# Mutating a minibinder against a bacterial pyridoxamine 5'-phosphate oxidase putative domain-containing protein

Target sequence: MEIRHSADELLGRFKRGSTGILGTVNTNTNESRLRVMYYGVDDDFNCYMMSTKGSPKVEQISMCSSVAFLIFVVEEPYDLSWEIEVNGQAVFLDNDSEIQIALKTMMDRNPFADVALESGITRQFDFFKLIPVTIRFRIYGEALQGNEPTILEFDSNKMP

Starting binder: GVYSKEERKELFKEIRKILEDYFDKKIEKVKKKDDKDSDKEVKKLEELKIDFMAFIDLMELNQ

Backbone model:
Amino acid sequence: MEIRHSADELLGRFKRGSTGILGTVNTNTNESRLRVMYYGVDDDFNCYMMSTKGSPKVEQISMCSSVAFLIFVVEEPYDLSWEIEVNGQAVFLDNDSEIQIALKTMMDRNPFADVALESGITRQFDFFKLIPVTIRFRIYGEALQGNEPTILEFDSNKMP
Amino acid sequence: GVYSKEERKELFKEIRKILEDYFDKKIEKVKKKDDKDSDKEVKKLEELKIDFMAFIDLMELNQ
Repeated sequence: MEIRHSADELLGRFKRGSTGILGTVNTNTNESRLRVMYYGVDDDFNCYMMSTKGSPKVEQISMCSSVAFLIFVVEEPYDLSWEIEVNGQAVFLDNDSEIQIALKTMMDRNPFADVALESGITRQFDFFKLIPVTIRFRIYGEALQGNEPTILEFDSNKMP
Repeated sequence: GVYSKEERKELFKEIRKILEDYFDKKIEKVKKKDDKDSDKEVKKLEELKIDFMAFIDLMELNQ
């Protein structure tokens, strides 16, 4: 019998994390680049992130919006360790209401979002939303037994 | 385009200055009220400032 995990379980695990590894492609060099990112995830599996204007990742995303995002957690015992891999499209956010949503989703504190907006520091950042196309979830003990990951596929009609 | 190393340093210095000024003004306003809740409110603002500055520090590490 194939092992399957519900979307609600995946979302719960995704929401417990705060950082992951964002993969982008530099189309000028064909180099893949990785860096650690803070994120927030909403109930539709969209991930919100922010980066300063002028950073290499912002330029890379603007030239190639197809990105990957990985979180993994080592558990005790080790066979309960797990990972979530997202492949999707990064879309920049360009109005105050979307930026406030991103800040709130990334941060647990509502006054934190208000501070960012009131102080004006948001003008120094680009905010983006990773819209999932495919999410793969695996628990390491299950993978070692030969079980395939749980896969969520997302409707292309929700793509920007 | 991508910022230079020097431009990046100046950018984060500017971001921290904006936040410092924002928090200094808010804290000073609360201190001038000087009522029984002022000390607690100042403490909350100082804690939020520390948390926000730590977040900015981590953003500076990532490219």

All structures and outcomes here came from computational prediction, and none was measured in an experiment.

## 1. F52M

The binder mutation F52M was predicted to be harmless. On the second helix, F52 had rested against target F112, V115, A116 and I121. Methionine kept only F112 and V115, while binder M59 picked up target S51. A flexible hydrophobic side chain apparently covered enough of this greasy patch. The starting design remained the parent.

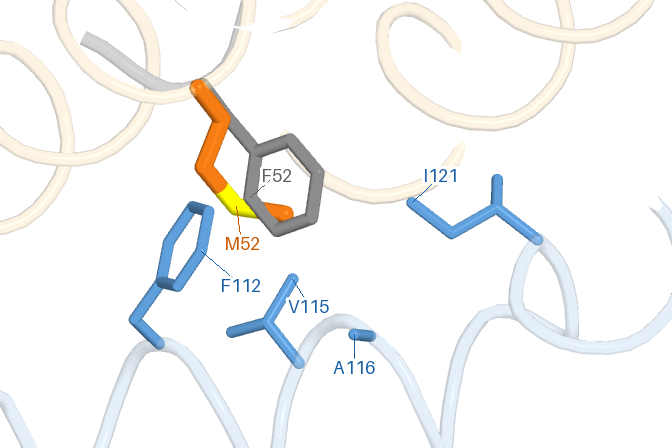
F52M beside target F112, V115, A116 and I121, with the old side chain gray, the new one orange and target residues blue. These views use one predicted model apiece and draw its polar contacts as dashes; the discussion ignores those that don't recur across predictions.

## 2. D51M and Q63N

With D51M and Q63N together, predicted binding was weaker. Methionine gave up D51's salt bridge to target R109 and found no lasting partner. At the binder's C-terminus, asparagine only grazed target P56 and lacked Q63's backbone hydrogen bond to target K57. Either loss could have been responsible, and neither mutation was kept.

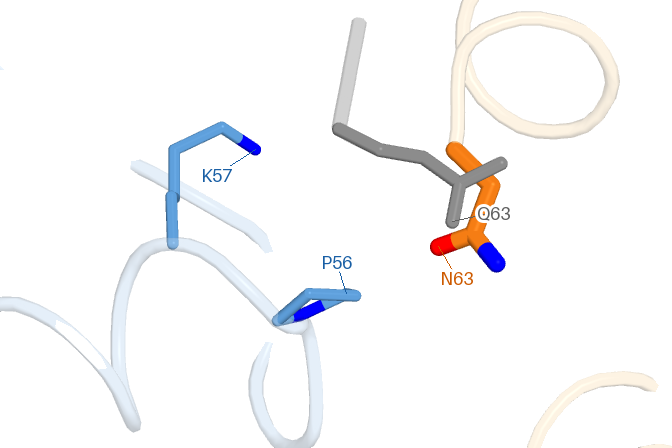
Q63N with target P56 and K57.

## 3. Y3T

Y3T left computed binding about level. In the binder's N-terminal loop, Y3 had hydrogen-bonded to target T52 and lain along K53, G54 and S55. Threonine retained just the packing and backbone hydrogen bond with target G54, so the ring seemed dispensable in this candidate. The parent stayed the same.

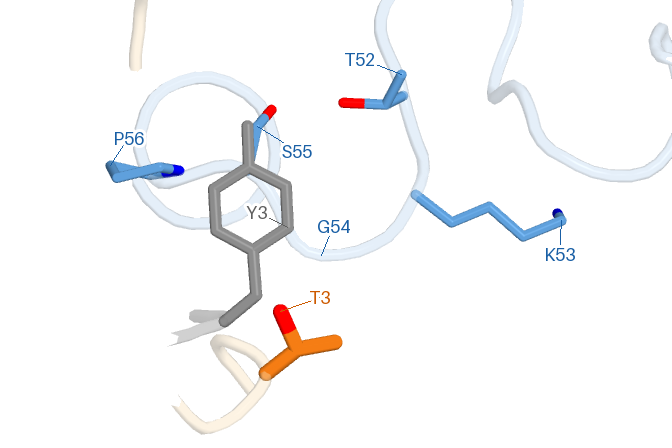
Y3T alongside target T52, K53, G54, S55 and P56.

## 4. Y3D and F23Y

Computed binding went down for the pair Y3D and F23Y. Aspartate had no steady hold on the target, even through the backbone, and binder V2 came away from target P56 and E59. On the first helix, Y23 touched target V115 as phenylalanine had, though binder K26 lost its salt bridge to target E118. The detached N-terminus was a plausible cause, but was not isolated. Both mutations were dropped.

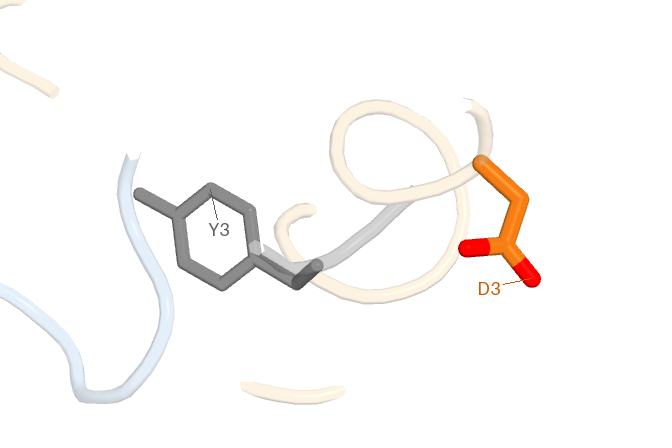
Y3D, with the old binder laid onto the new pose and no target residue near enough to draw.

## 5. G1S and L58M

Combining G1S with L58M was computed to be neutral. Serine, like glycine, only brushed target G54 and E59. On the second helix, methionine leaned on target Y38 just as leucine had, a like-for-like hydrophobic exchange. Neither was carried forward.

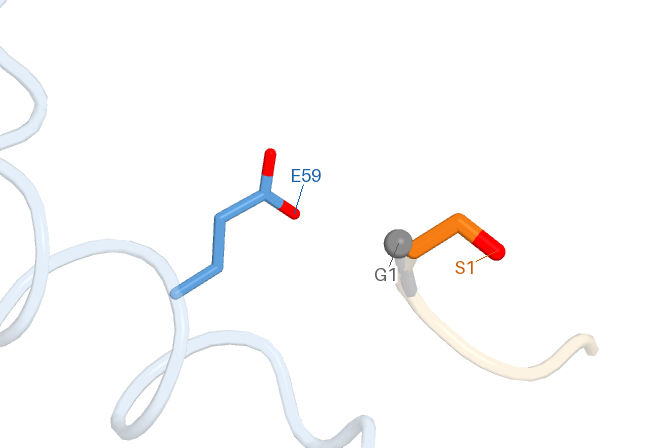
G1S near target E59.

## 6. L19Y and Q63N

Predicted binding was much weaker with L19Y and Q63N. On the first helix, L19 had touched target I121. Tyrosine also reached target F112 and V115 and hydrogen-bonded to the backbone of F112 and A116, but the whole binder shifted. V2 left target P56 and E59, and N63 again lacked the backbone bond to target K57. The bulkier ring may have forced the move, although Q63N could have shared the blame. The candidate was discarded.

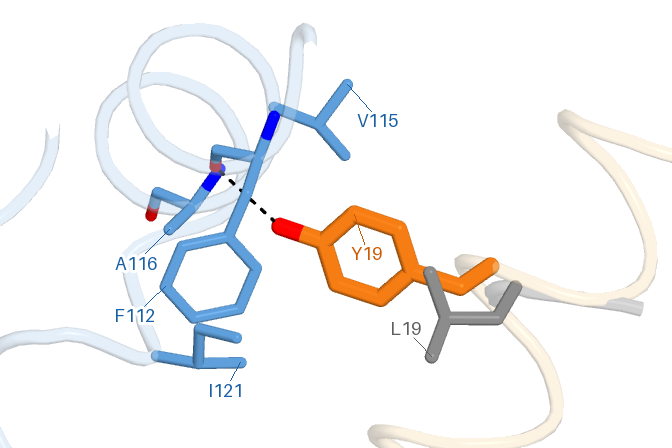
L19Y among target F112, V115, A116 and I121, with the old binder laid onto the new pose.

## 7. L58F

L58F made predicted binding stronger. Where leucine had touched only target Y38, phenylalanine spanned V36 and Y38 on the target's strand. The broad, nonpolar ring probably covered that surface better than leucine or methionine, enough to outweigh the loss of binder N62's hydrogen bond to the V36 backbone. This candidate became the parent.

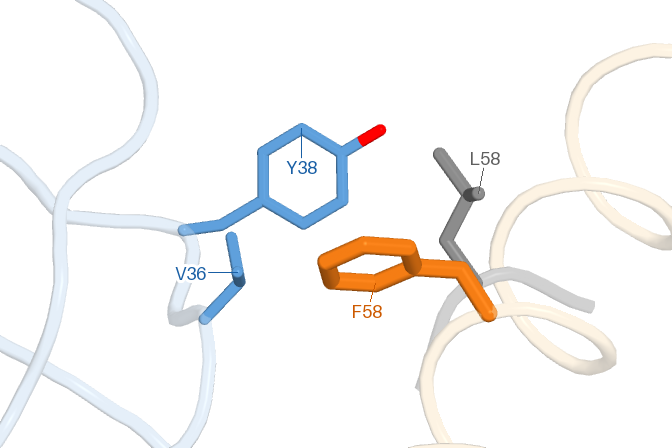
L58F against target V36 and Y38.

## 8. F12P

F12P was computed to be strongly unfavorable. Proline lost F12's contact with target T52, and the binder's N-terminal loop loosened, with V2 leaving target P56 and Y3 losing its hydrogen bond to T52. Proline cannot donate a helical hydrogen bond, so distortion of the first helix at this spot may have mattered more than the missing ring. It was not kept.

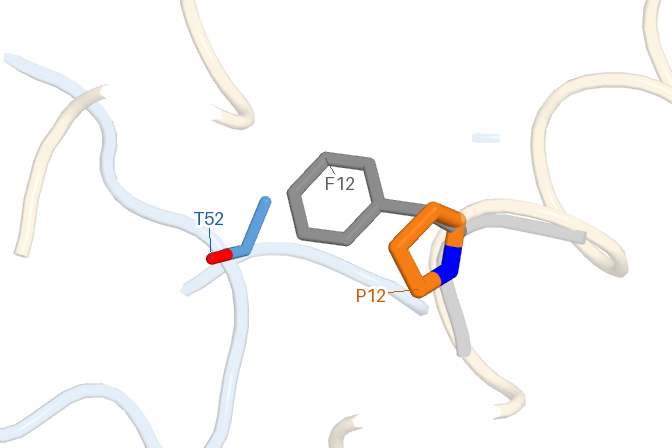
F12P next to target T52.

## 9. E14K and F55S

Computed binding fell sharply with E14K and F55S. On the first helix, lysine settled against target Q124, which glutamate had hardly reached. On the second, F55 had nestled among target Y38, M50 and M107, whereas serine touched only F112. A small polar side chain likely left that hydrophobic hollow underfilled, though the pairing prevented a firm assignment. The L58F parent stood.

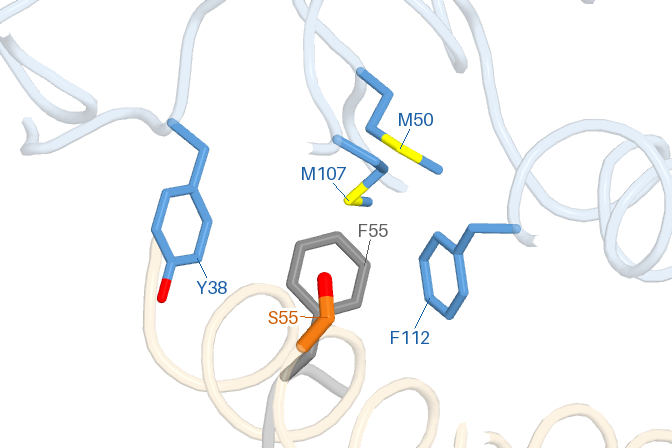
F55S with target Y38, M50, M107 and F112.

## 10. D51A and F52Q

The combination of D51A and F52Q was predicted to be harmful. In this parent D51 lay against target F112, a contact alanine lost. Glutamine kept F112 but none of F52's packing with target V115, A116 and I121, and binder L48 also slipped off F112 and V115. A polar amide may have suited this patch poorly, or removing the aspartate may have hurt. Both were set aside.

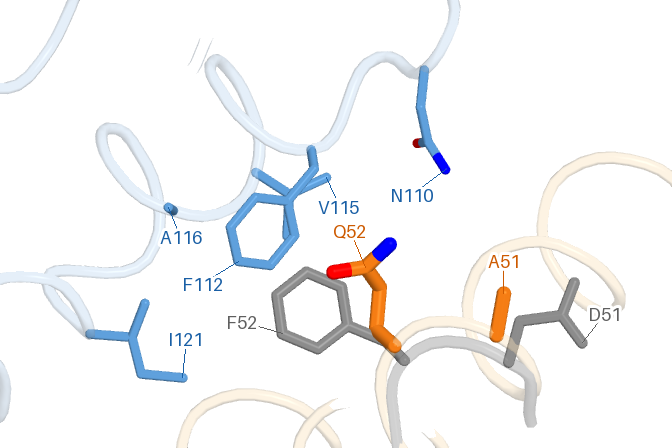
F52Q and D51A near target N110, F112, V115, A116 and I121.

## 11. E14P

Predicted binding hardly moved with E14P. Glutamate had only skimmed target Q124, so little was lost when proline made no steady contact. Still, binder Y3 lost its hydrogen bonds to target T52 and G54, while Q63 gained one to T52. The contacts did not explain why this helical proline was tolerated and F12P was not. The parent was retained.

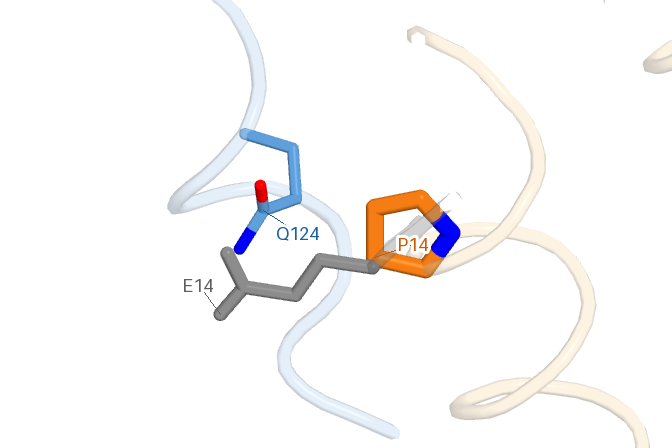
E14P near target Q124.

## 12. F58Y

F58Y was computed to be unfavorable. Tyrosine held target V36 but lost Y38, and along the same binder helix, L48, F52 and F55 lost target F112, A116 and M107, respectively. The added hydroxyl perhaps fitted badly, repositioning the ring and nudging the helix. Phenylalanine stayed.

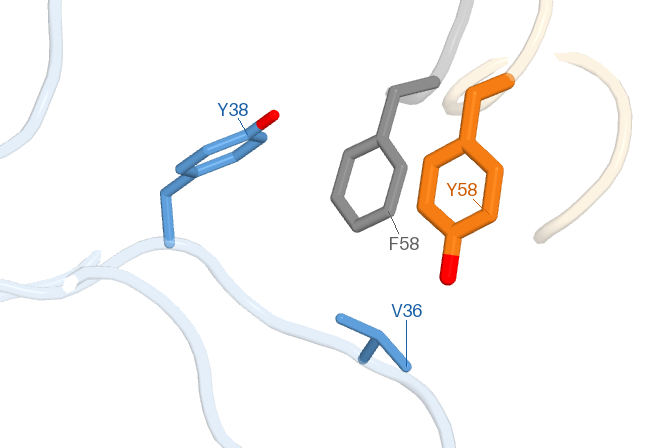
F58Y beside target V36 and Y38.

## 13. V2N and F52V

Together, V2N and F52V made no real difference to computed binding. Asparagine kept V2's contact with target P56 and hydrogen-bonded to E59. Valine at binder position 52 reached only target F112, as glutamine had. Either a smaller hydrophobic residue sufficed there or the new hydrogen bond offset a loss. Neither mutation was adopted.

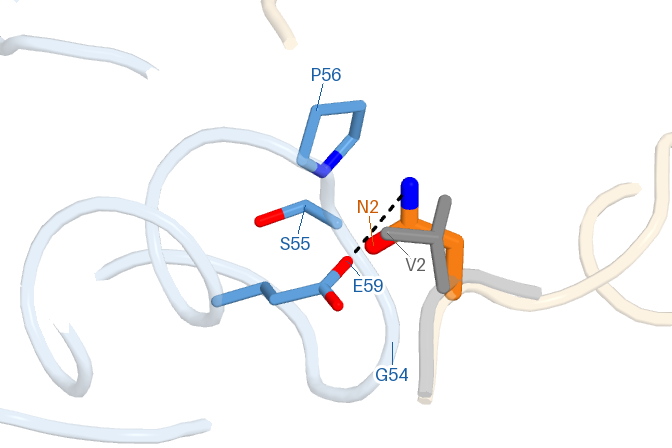
V2N with target G54, S55, P56 and E59.

## 14. V2A and E46R

Computed binding went up with V2A and E46R. Alanine still touched target P56, and a backbone hydrogen bond to target E59 replaced valine's packing there. Position 46, on the binder's second helix, had no steady target contact before or after. The smaller residue may have let the loop sit closer, or the charge reversal may have acted indirectly. Both joined L58F in the new parent.

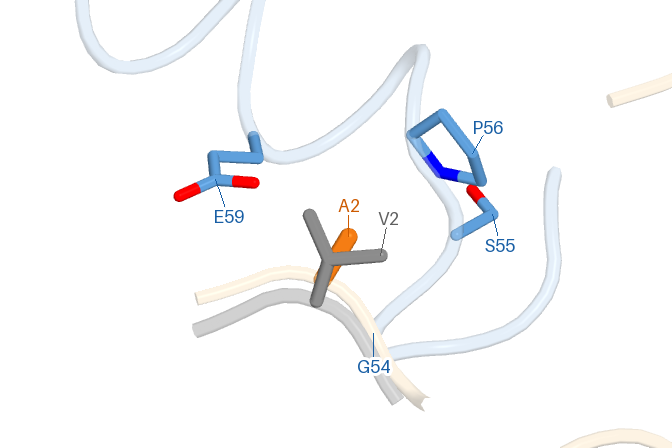
V2A with target G54, S55, P56 and E59.

## 15. F12Q

F12Q was predicted to be harmless. Glutamine lost the contact with target T52, as did binder Y3 and L11, while binder I18 gained target Q124 and I56 gained target F125. Since glutamine suits helices, this supported the idea that proline's cost at position 12 came from the backbone. The parent was unchanged.

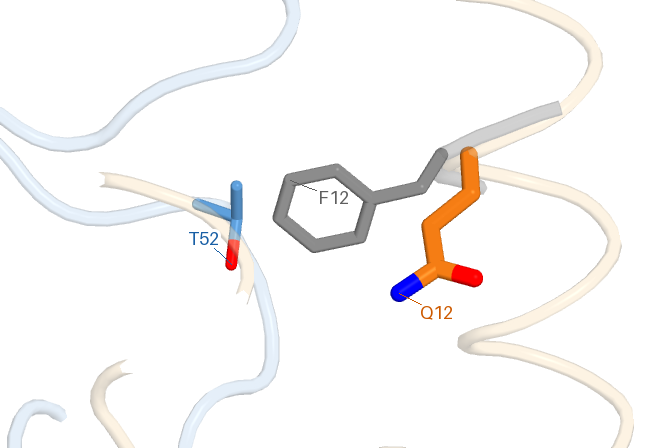
F12Q next to target T52.

## 16. F23L and F55I

F23L with F55I gave far weaker predicted binding. Leucine preserved F23's contact with target V115. Isoleucine kept target Y38 and F112 but fell short of M107, and binder Y3 lost its hydrogen bond to target T52. As with serine, this suggested that position 55 needed the ring's size and shape, though F23L was not tested separately. Neither was kept.

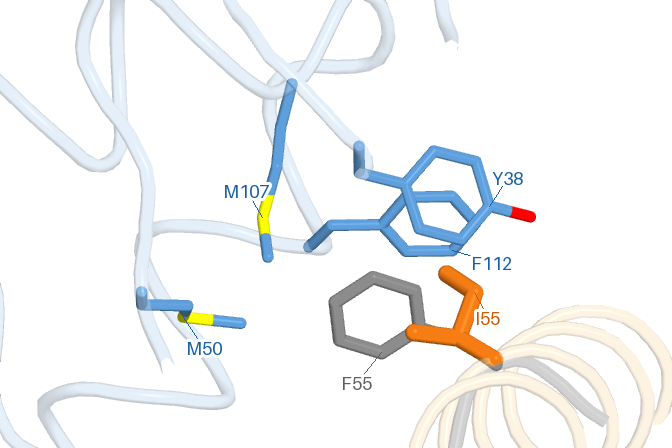
F55I among target Y38, M50, M107 and F112.

## 17. G1S and Y3L

G1S plus Y3L was predicted to be very harmful. Serine again only grazed target G54 and E59. Leucine kept the packing and backbone bond with target G54 but lost T52, K53 and S55, and binder A2 left target P56. Threonine had kept the same contacts as leucine without penalty in an earlier parent, so losing the ring did not by itself explain the drop. The candidate was rejected.

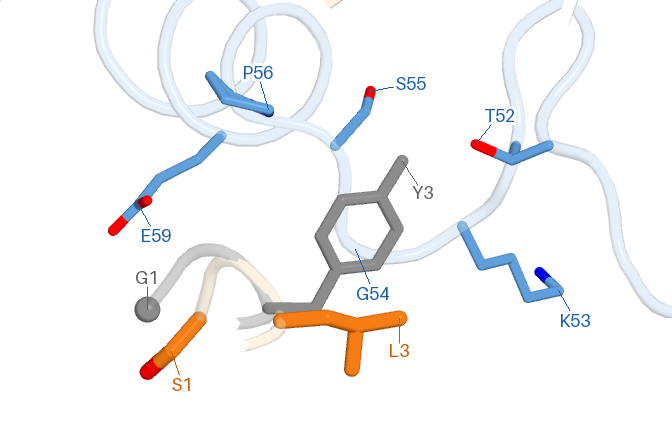
Y3L and G1S with target T52, K53, G54, S55, P56 and E59.

## The best design and what this target wants

Candidate 14, carrying V2A, E46R and L58F, was the best overall, with much stronger predicted binding than the starting design.

Final binder: GAYSKEERKELFKEIRKILEDYFDKKIEKVKKKDDKDSDKEVKKLRELKIDFMAFIDFMELNQ

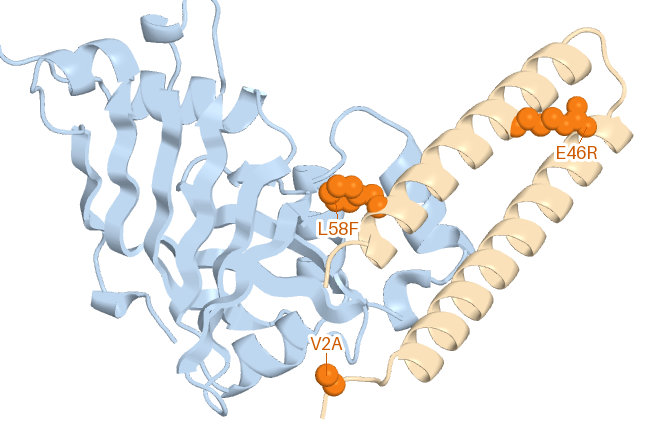
The whole final complex, with the target pale blue, the binder pale orange and side chains that differ from the start as orange spheres.

The predictions favored a hydrophobic face on the binder's second helix. Phenylalanine at 58, over target V36 and Y38, was the only mutation that helped alone. F55, against target Y38, M107 and F112, looked worth preserving, since both candidates replacing it fared much worse. Position 52, facing target F112 and V115, accepted smaller nonpolar residues. Binder L48 and M59 extended this face, while the first helix placed I15, I18, L19, Y22 and F23 along the target surface from V115 to F125, with K26 pairing with target E118.

At the edges, the predictions favored backbone hydrogen bonds from binder A2, Y3 and Q63 to target E59, G54 and K57, respectively. Alanine at 2 helped in company with arginine at 46, and tyrosine was the safest choice at 3.

The clearest things to avoid were proline at 12 and tyrosine at 58. On the less certain evidence of paired mutations, the predictions also argued against shrinking F55, enlarging L19, replacing D51, shortening Q63, putting glutamine at 52, or putting aspartate or leucine at 3.